# Fitting an antibody to a charged, partly aromatic surface

How does an antibody grip a surface where charged side chains, which favor water, sit beside aromatic rings, which favor burial? This site on a CDC48 N-terminal subdomain-containing protein from Thermofilum poses that problem.

Target: MAMQRKERRLRLRWREEVPAGKAFMHPDTMNELSISSDIEVVIAGKKKLYFTAMPNESVPRGEVWCNTDELKSNGVADNSIATIRAKRVE

Starting antibody Fv: VH: EVQLVESGGGLVQPGGSLRLSCAASGFTFREHVTHWVRQAPGKGLEWVASIVAFLNLYYYADSVKGRFTISADTSKNTAYLQMNSLRAEDTAVYYCARRESGPSPGRRLDYWGQGTLVTVSS VL: DIQMTQSPSSLSASVGDRVTITCRASQSISNRVAWYQQKPGKAPKLLIYSASNLQSGVPSRFSGSRSGTDFTLTISSLQPEDFATYYCQQANKRSGSKLTFGQGTKVEIK

This is the structural model for those sequences.
Amino acid sequence: MAMQRKERRLRLRWREEVPAGKAFMHPDTMNELSISSDIEVVIAGKKKLYFTAMPNESVPRGEVWCNTDELKSNGVADNSIATIRAKRVE
Amino acid sequence: EVQLVESGGGLVQPGGSLRLSCAASGFTFREHVTHWVRQAPGKGLEWVASIVAFLNLYYYADSVKGRFTISADTSKNTAYLQMNSLRAEDTAVYYCARRESGPSPGRRLDYWGQGTLVTVSS
Amino acid sequence: DIQMTQSPSSLSASVGDRVTITCRASQSISNRVAWYQQKPGKAPKLLIYSASNLQSGVPSRFSGSRSGTDFTLTISSLQPEDFATYYCQQANKRSGSKLTFGQGTKVEIK
């Protein structure tokens, strides 16, 4: 079978209440992308960030909520579009 | 008008329990962070606990971990602080305070309640 | 945990004086500092956030500044209503919701 990961372009949001290292996502979005834990976040210009995904129904399906300071320190603006996929297990 | 009103304070013996309430009005409670901050008589401010109800995130000061539980009922716009195994050093006025929400709100407590007194004494 | 060391613990001043209060953070915390005023029997009132931003409704005689891990609250010309206790406060940037207060500075009439 193909080893390609399911992926989707989603909007990253600055949320100061989200702890560093975590990314909150809607549970349905996580299921559709086969995400159970860690995610890879790919931003234009090939920057890759890694988070532990946390399911929460309060997060809009089109969004991923991350810590404001963590995204800012990586040069990622609020409402940035990124490709979201499960992190490869090695 | 933004308001926060604490209640549930009183006199309790060491080892006892109390539940404090923080009733909120004039804003969308579940979209904000609620903090409990206490002040012992003649002393400074000490952060106690925080809740981000809509994300199920809970934070505690080391001095209260394992004894206090913060919770919320968003349908009633109310936060709670369950205080168990109370000690004399827990004697204080307990304030609830709101942190402004948003992507870059700054880390500030812009609205505070009036406080409720908890006295832990035999 | 990040500690905030506030100094002085008290000071005496006259109306019209320039008053300076300092907080030092035990680690780098960027500009994540707020300042509060508290009068006896009242809840604290926010004065300054993000180290230097004046909260709406606060008189312009209040200002804040940062130099590295040192944060300063200044009252340029003390007024009778400014005799109070002042606190600095930081927020932990990794957790987003953990807070620490300085021990306070009581400003008394001379």

HC and LC mark the antibody's heavy and light chains, and residues without either label belong to the target. Numbering is sequential along each chain. Each candidate is built on the best design so far, called the reference. All structures and effects are computed, and none has been confirmed by experiment.

## 1. What does HC Phe54→Ala/Leu55→Phe do?

Prediction: The candidate comes out far behind. In the reference's CDR-H2, HC Phe54 lies against Glu17 and Trp65, and HC Leu55 against Phe24 and Trp65. With the swaps, no reliable binding arrangement emerges, so a ring at the neighboring position apparently cannot stand in for this pair.

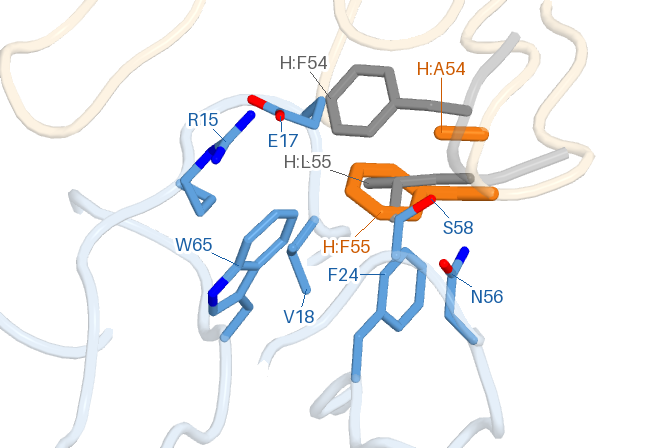
HC Phe54→Ala/Leu55→Phe near Glu17, Phe24 and Trp65, with old side chains gray, new ones orange and target residues blue. These views use one predicted model apiece and draw its polar contacts as dashes; the text counts only contacts that most of the models share.

## 2. What about HC Leu55→Met/Ser104→Ala?

Prediction: Predicted affinity is lower. HC Met55 keeps both aromatic partners and adds Glu17 and a backbone hydrogen bond to Asn56, while HC position 104 only grazes Glu16 either way. HC Leu57 loses Pro19, but other contacts appear, leaving the setback without a clear explanation.

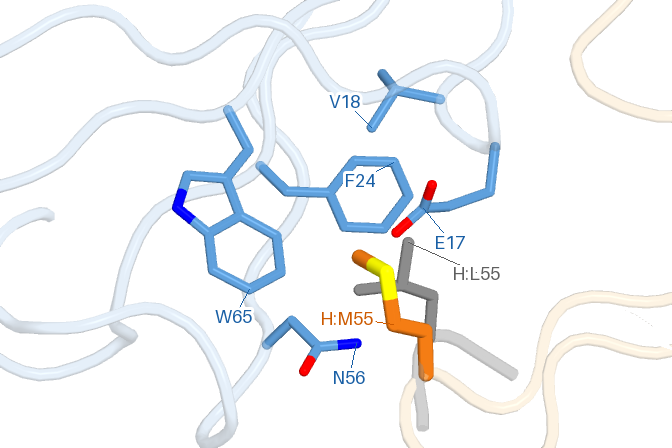
HC Leu55→Met near Phe24, Asn56 and Trp65.

## 3. How does HC Ser101→Ala fare?

Prediction: The swap is predicted to boost binding and joins the reference. In CDR-H3, the serine has no steady partner, whereas alanine rests against Glu17. A methyl group may suit the carbon stretch of that glutamate better than a hydroxyl does.

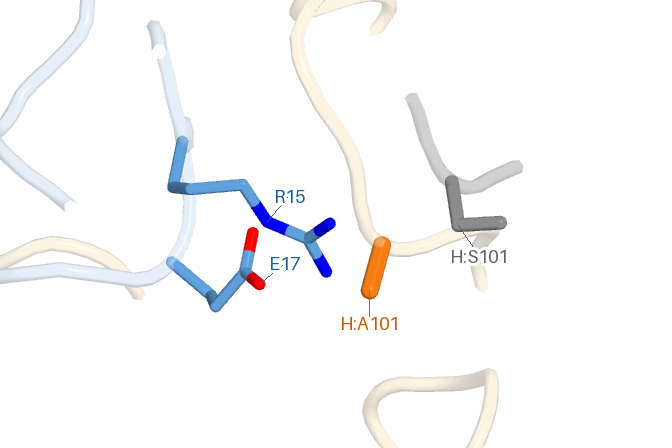
HC Ser101→Ala near Arg15 and Glu17.

## 4. What follows from HC Gly102→Glu?

Prediction: A weaker binder is expected. The glycine's backbone hydrogen-bonds to Glu17 and to the backbone of Glu16. Glutamate loses those bonds and sits against Glu16, where the like charges probably repel.

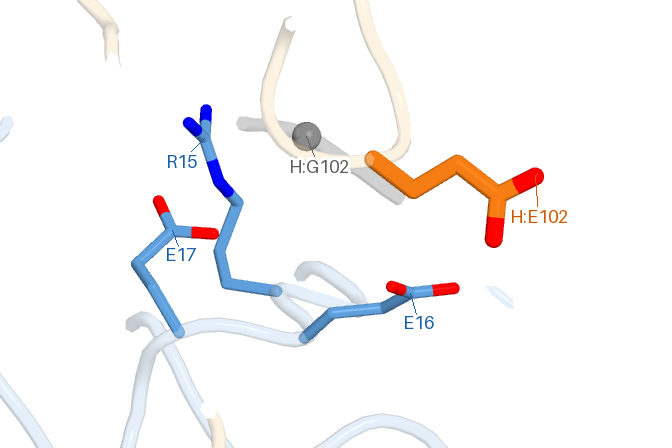
HC Gly102→Glu near Glu16 and Glu17.

## 5. What does HC Arg99→Tyr/Arg107→Glu do?

Prediction: Predicted affinity is much lower. HC Arg107 forms salt bridges with Glu16 and Asp69, while HC Arg99 skims Glu16 and Glu17. The candidate cannot be placed reliably, plausibly because it removes two positive charges and adds a negative one beside an acidic patch.

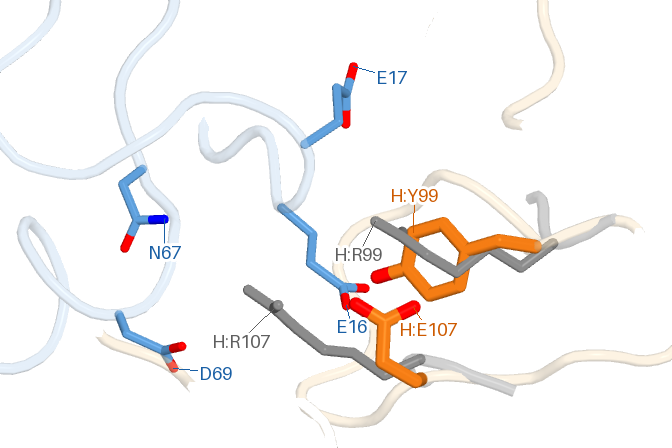
HC Arg99→Tyr/Arg107→Glu overlaid on the reference pose near Glu16, Glu17 and Asp69.

## 6. What about HC Ala101→Tyr?

Prediction: This swap is predicted to be strongly deleterious. Alanine fits against Glu17, but tyrosine yields no dependable complex, suggesting too little room for a ring.

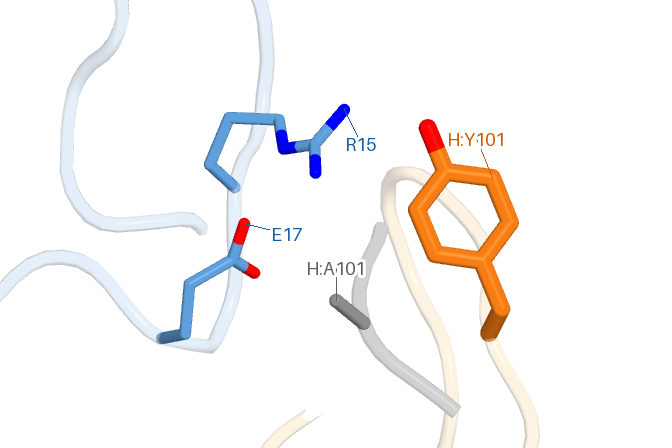
HC Ala101→Tyr overlaid on the reference pose near Arg15 and Glu17.

## 7. How does HC Arg99→Tyr fare alone?

Prediction: It falls far behind. Although the arginine only brushes Glu16 and Glu17, replacing it is enough to leave the binding arrangement uncertain. Those sparse contacts do not explain the effect, which might involve longer-range attraction or loop shape.

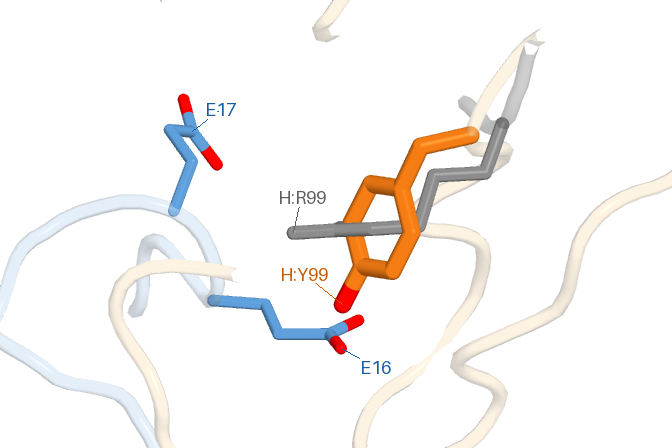
HC Arg99→Tyr overlaid on the reference pose near Glu16 and Glu17.

## 8. What happens with HC Arg107→Lys?

Prediction: The swap is predicted to be about neutral and is not kept. Lysine retains the charge but hardly reaches Glu16, and both salt bridges disappear. They seem to matter less than the structure suggests.

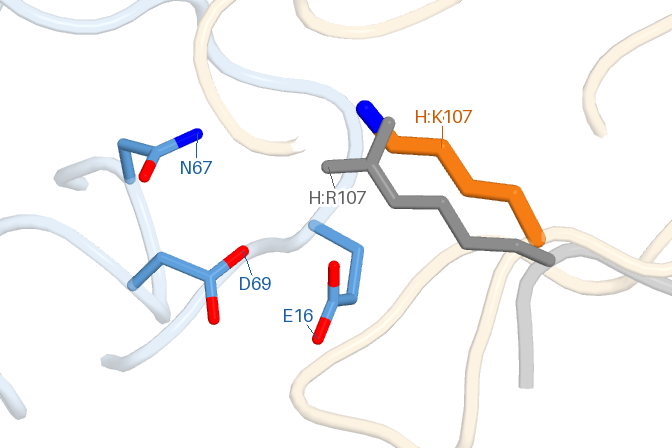
HC Arg107→Lys near Glu16 and Asp69.

## 9. What about HC Gly102→Asn/LC Lys93→Gln?

Prediction: The pair is predicted to diminish binding. HC Asn102 lacks glycine's backbone bonds, and HC Phe54 and HC Ala101 lose their packing against Glu17. In CDR-L3, LC Gln93 keeps a backbone bond to Asn67 but gives up Asp69. Either swap could be responsible.

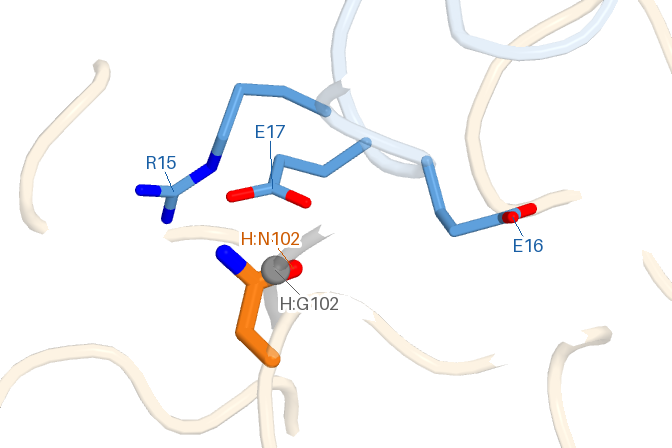
HC Gly102→Asn near Arg15, Glu16 and Glu17.

## 10. What does HC Ala101→His do?

Prediction: A much weaker binder is expected. Histidine gains a hydrogen bond to Arg15 but loses the fit against Glu17. As with tyrosine, bulk is the likely problem.

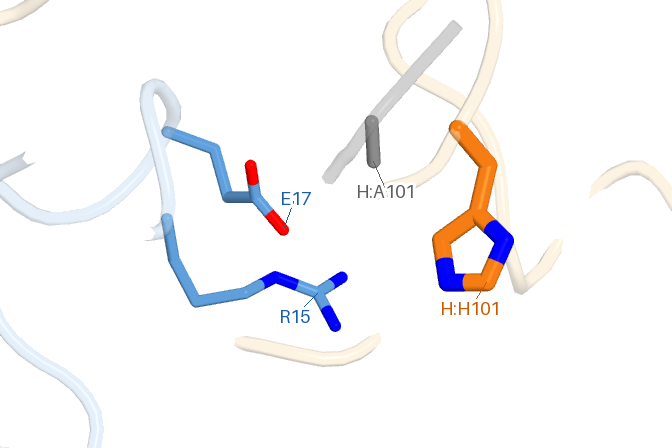
HC Ala101→His near Arg15 and Glu17.

## 11. How does HC Ala101→Glu/Arg107→Leu fare?

Prediction: It comes out far behind. No trustworthy complex emerges. Glutamate replaces the alanine touching Glu17, and leucine removes the charge paired with Glu16 and Asp69, so repulsion and crowding are both plausible.

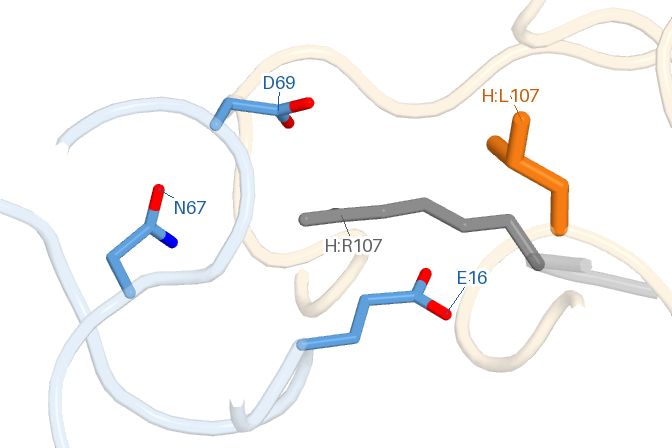
HC Arg107→Leu overlaid on the reference pose near Glu16 and Asp69.

## 12. What follows from HC Val52→Lys?

Prediction: Predicted affinity is sharply lower. This CDR-H2 valine sits against Glu17. Lysine could in principle pair with that acid, yet the candidate finds no convincing placement. Compact shape may count for more here than opposite charge.

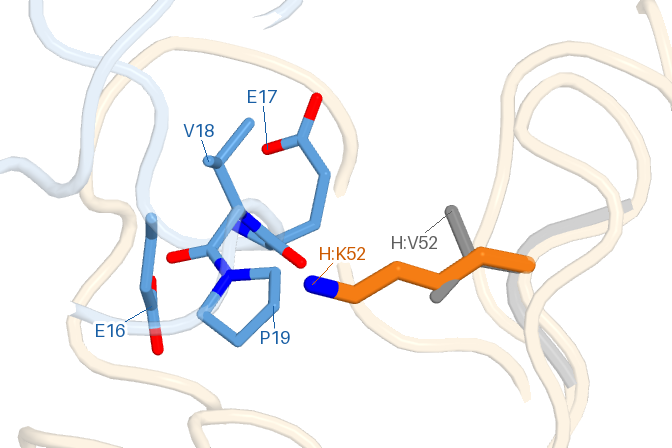
HC Val52→Lys overlaid on the reference pose near Glu17 and Pro19.

## 13. What about HC Phe54→Pro/Gly102→Ala?

Prediction: The pair is predicted to diminish binding greatly. HC Pro54 keeps backbone bonds to Asn56 and Ser58 but loses the packing against Glu17 and Trp65. HC Ala102 loses glycine's backbone bonds, and HC Ala101 parts from Glu17. Both loops suffer, so neither swap can be singled out.

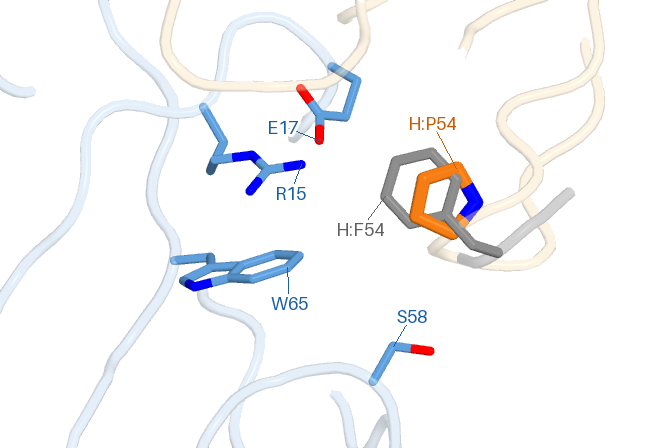
HC Phe54→Pro near Glu17, Ser58 and Trp65.

## 14. What does HC Gly102→Pro/LC Lys93→His do?

Prediction: A far weaker binder is expected. LC His93 preserves lysine's contacts, whereas HC Pro102, which has no backbone NH, loses glycine's hydrogen bonds. Neighboring CDR-H3 contacts with Trp14, Glu17 and Asp69 also vanish, suggesting a distorted loop.

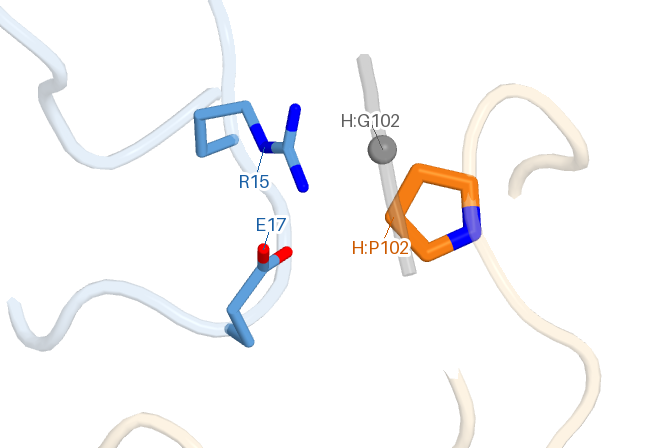
HC Gly102→Pro near Arg15 and Glu17.

## 15. How does HC Phe54→Ser/Pro103→Thr fare?

Prediction: It comes out behind. HC Thr103 touches Trp14 as proline does. HC Ser54 retains the backbone bonds but no longer covers Glu17 and Trp65, which is probably the larger cost.

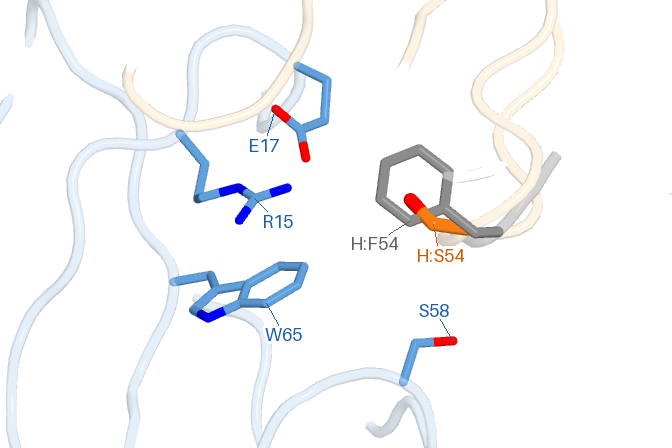
HC Phe54→Ser near Glu17, Ser58 and Trp65.

## 16. What happens with HC Pro103→Arg/Arg107→Phe?

Prediction: Predicted affinity is higher, and both swaps enter the reference. HC Arg103 keeps the Trp14 contact and adds a salt bridge to Asp78. HC Phe107 still lies against Glu16, giving up the bridges that the lysine candidate suggests are dispensable. The new bridge may drive the gain, but neither swap is tested alone.

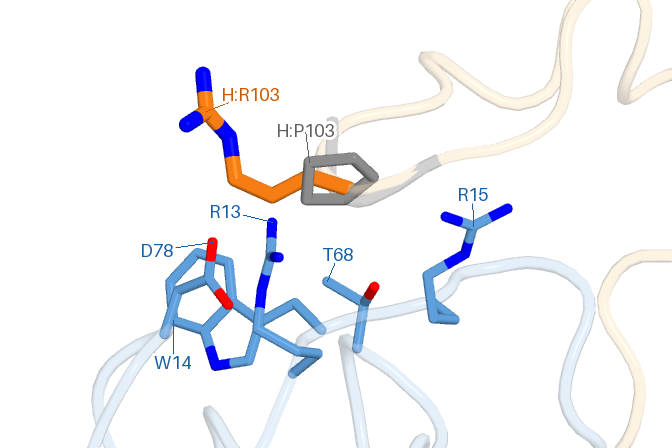
HC Pro103→Arg near Trp14 and Asp78.

## 17. What about HC Glu31→Tyr/Leu55→Gln?

Prediction: The pair is predicted to be strongly deleterious. In the reference, HC Glu31 of CDR-H1 forms a salt bridge with Arg15, and HC Leu55 touches Phe24, Asn56 and Trp65. The candidate has no reliable placement, perhaps from losing the bridge, putting a polar amide against the rings, or both.

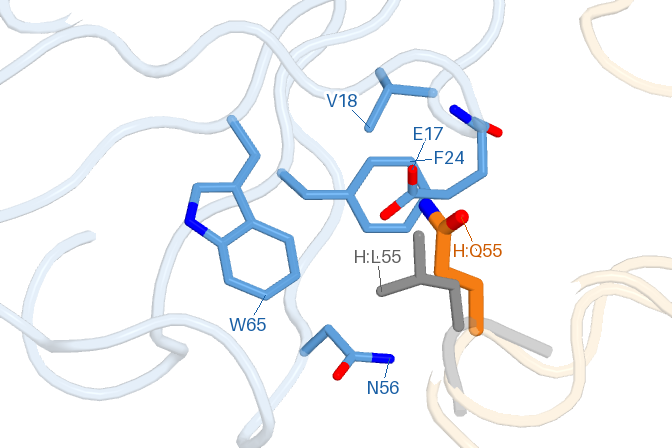
HC Leu55→Gln overlaid on the reference pose near Phe24 and Trp65.

## What this target wants

The best design carries HC Ser101→Ala/Pro103→Arg/Arg107→Phe and comes out far ahead of the start in the prediction, with a confidently modelled interface.

Final design: VH: EVQLVESGGGLVQPGGSLRLSCAASGFTFREHVTHWVRQAPGKGLEWVASIVAFLNLYYYADSVKGRFTISADTSKNTAYLQMNSLRAEDTAVYYCARREAGRSPGFRLDYWGQGTLVTVSS VL: DIQMTQSPSSLSASVGDRVTITCRASQSISNRVAWYQQKPGKAPKLLIYSASNLQSGVPSRFSGSRSGTDFTLTISSLQPEDFATYYCQQANKRSGSKLTFGQGTKVEIK

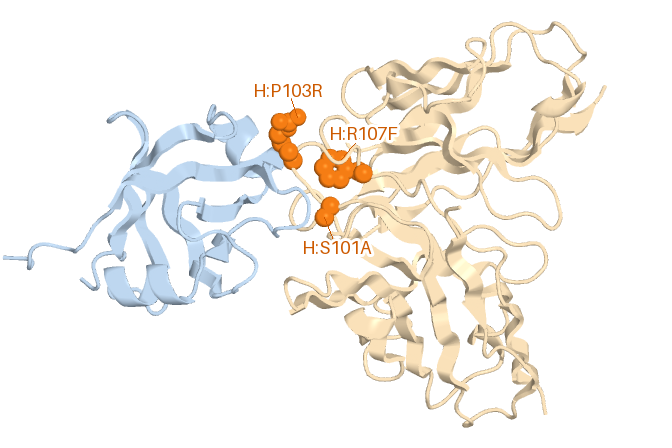
The final complex, with the target pale blue, the antibody pale orange and changed side chains as orange spheres.

In CDR-H2, the predictions favor keeping a hydrophobic set: HC Val52 against Glu17, with HC Phe54, Leu55 and Leu57 together covering the target's Trp65, Phe24 and Pro19. In CDR-H3, they favor a small HC Ala101 and an HC Gly102 whose backbone can bond with Glu16 and Glu17. HC Arg103, reaching Trp14 and Asp78, is favored together with HC Phe107 against Glu16.

Salt bridges from HC Glu31 to Arg15 and LC Arg32 to Asp69, plus a backbone bond from LC Arg94 to Ala20, complete the modelled interface, though none is probed alone. HC Arg99 appears worth keeping despite its faint contacts.

The predictions argue against bulk at HC 101, replacing HC Gly102, losing the ring at HC 54, lysine at HC 52, and new acids facing Glu16 and Glu17.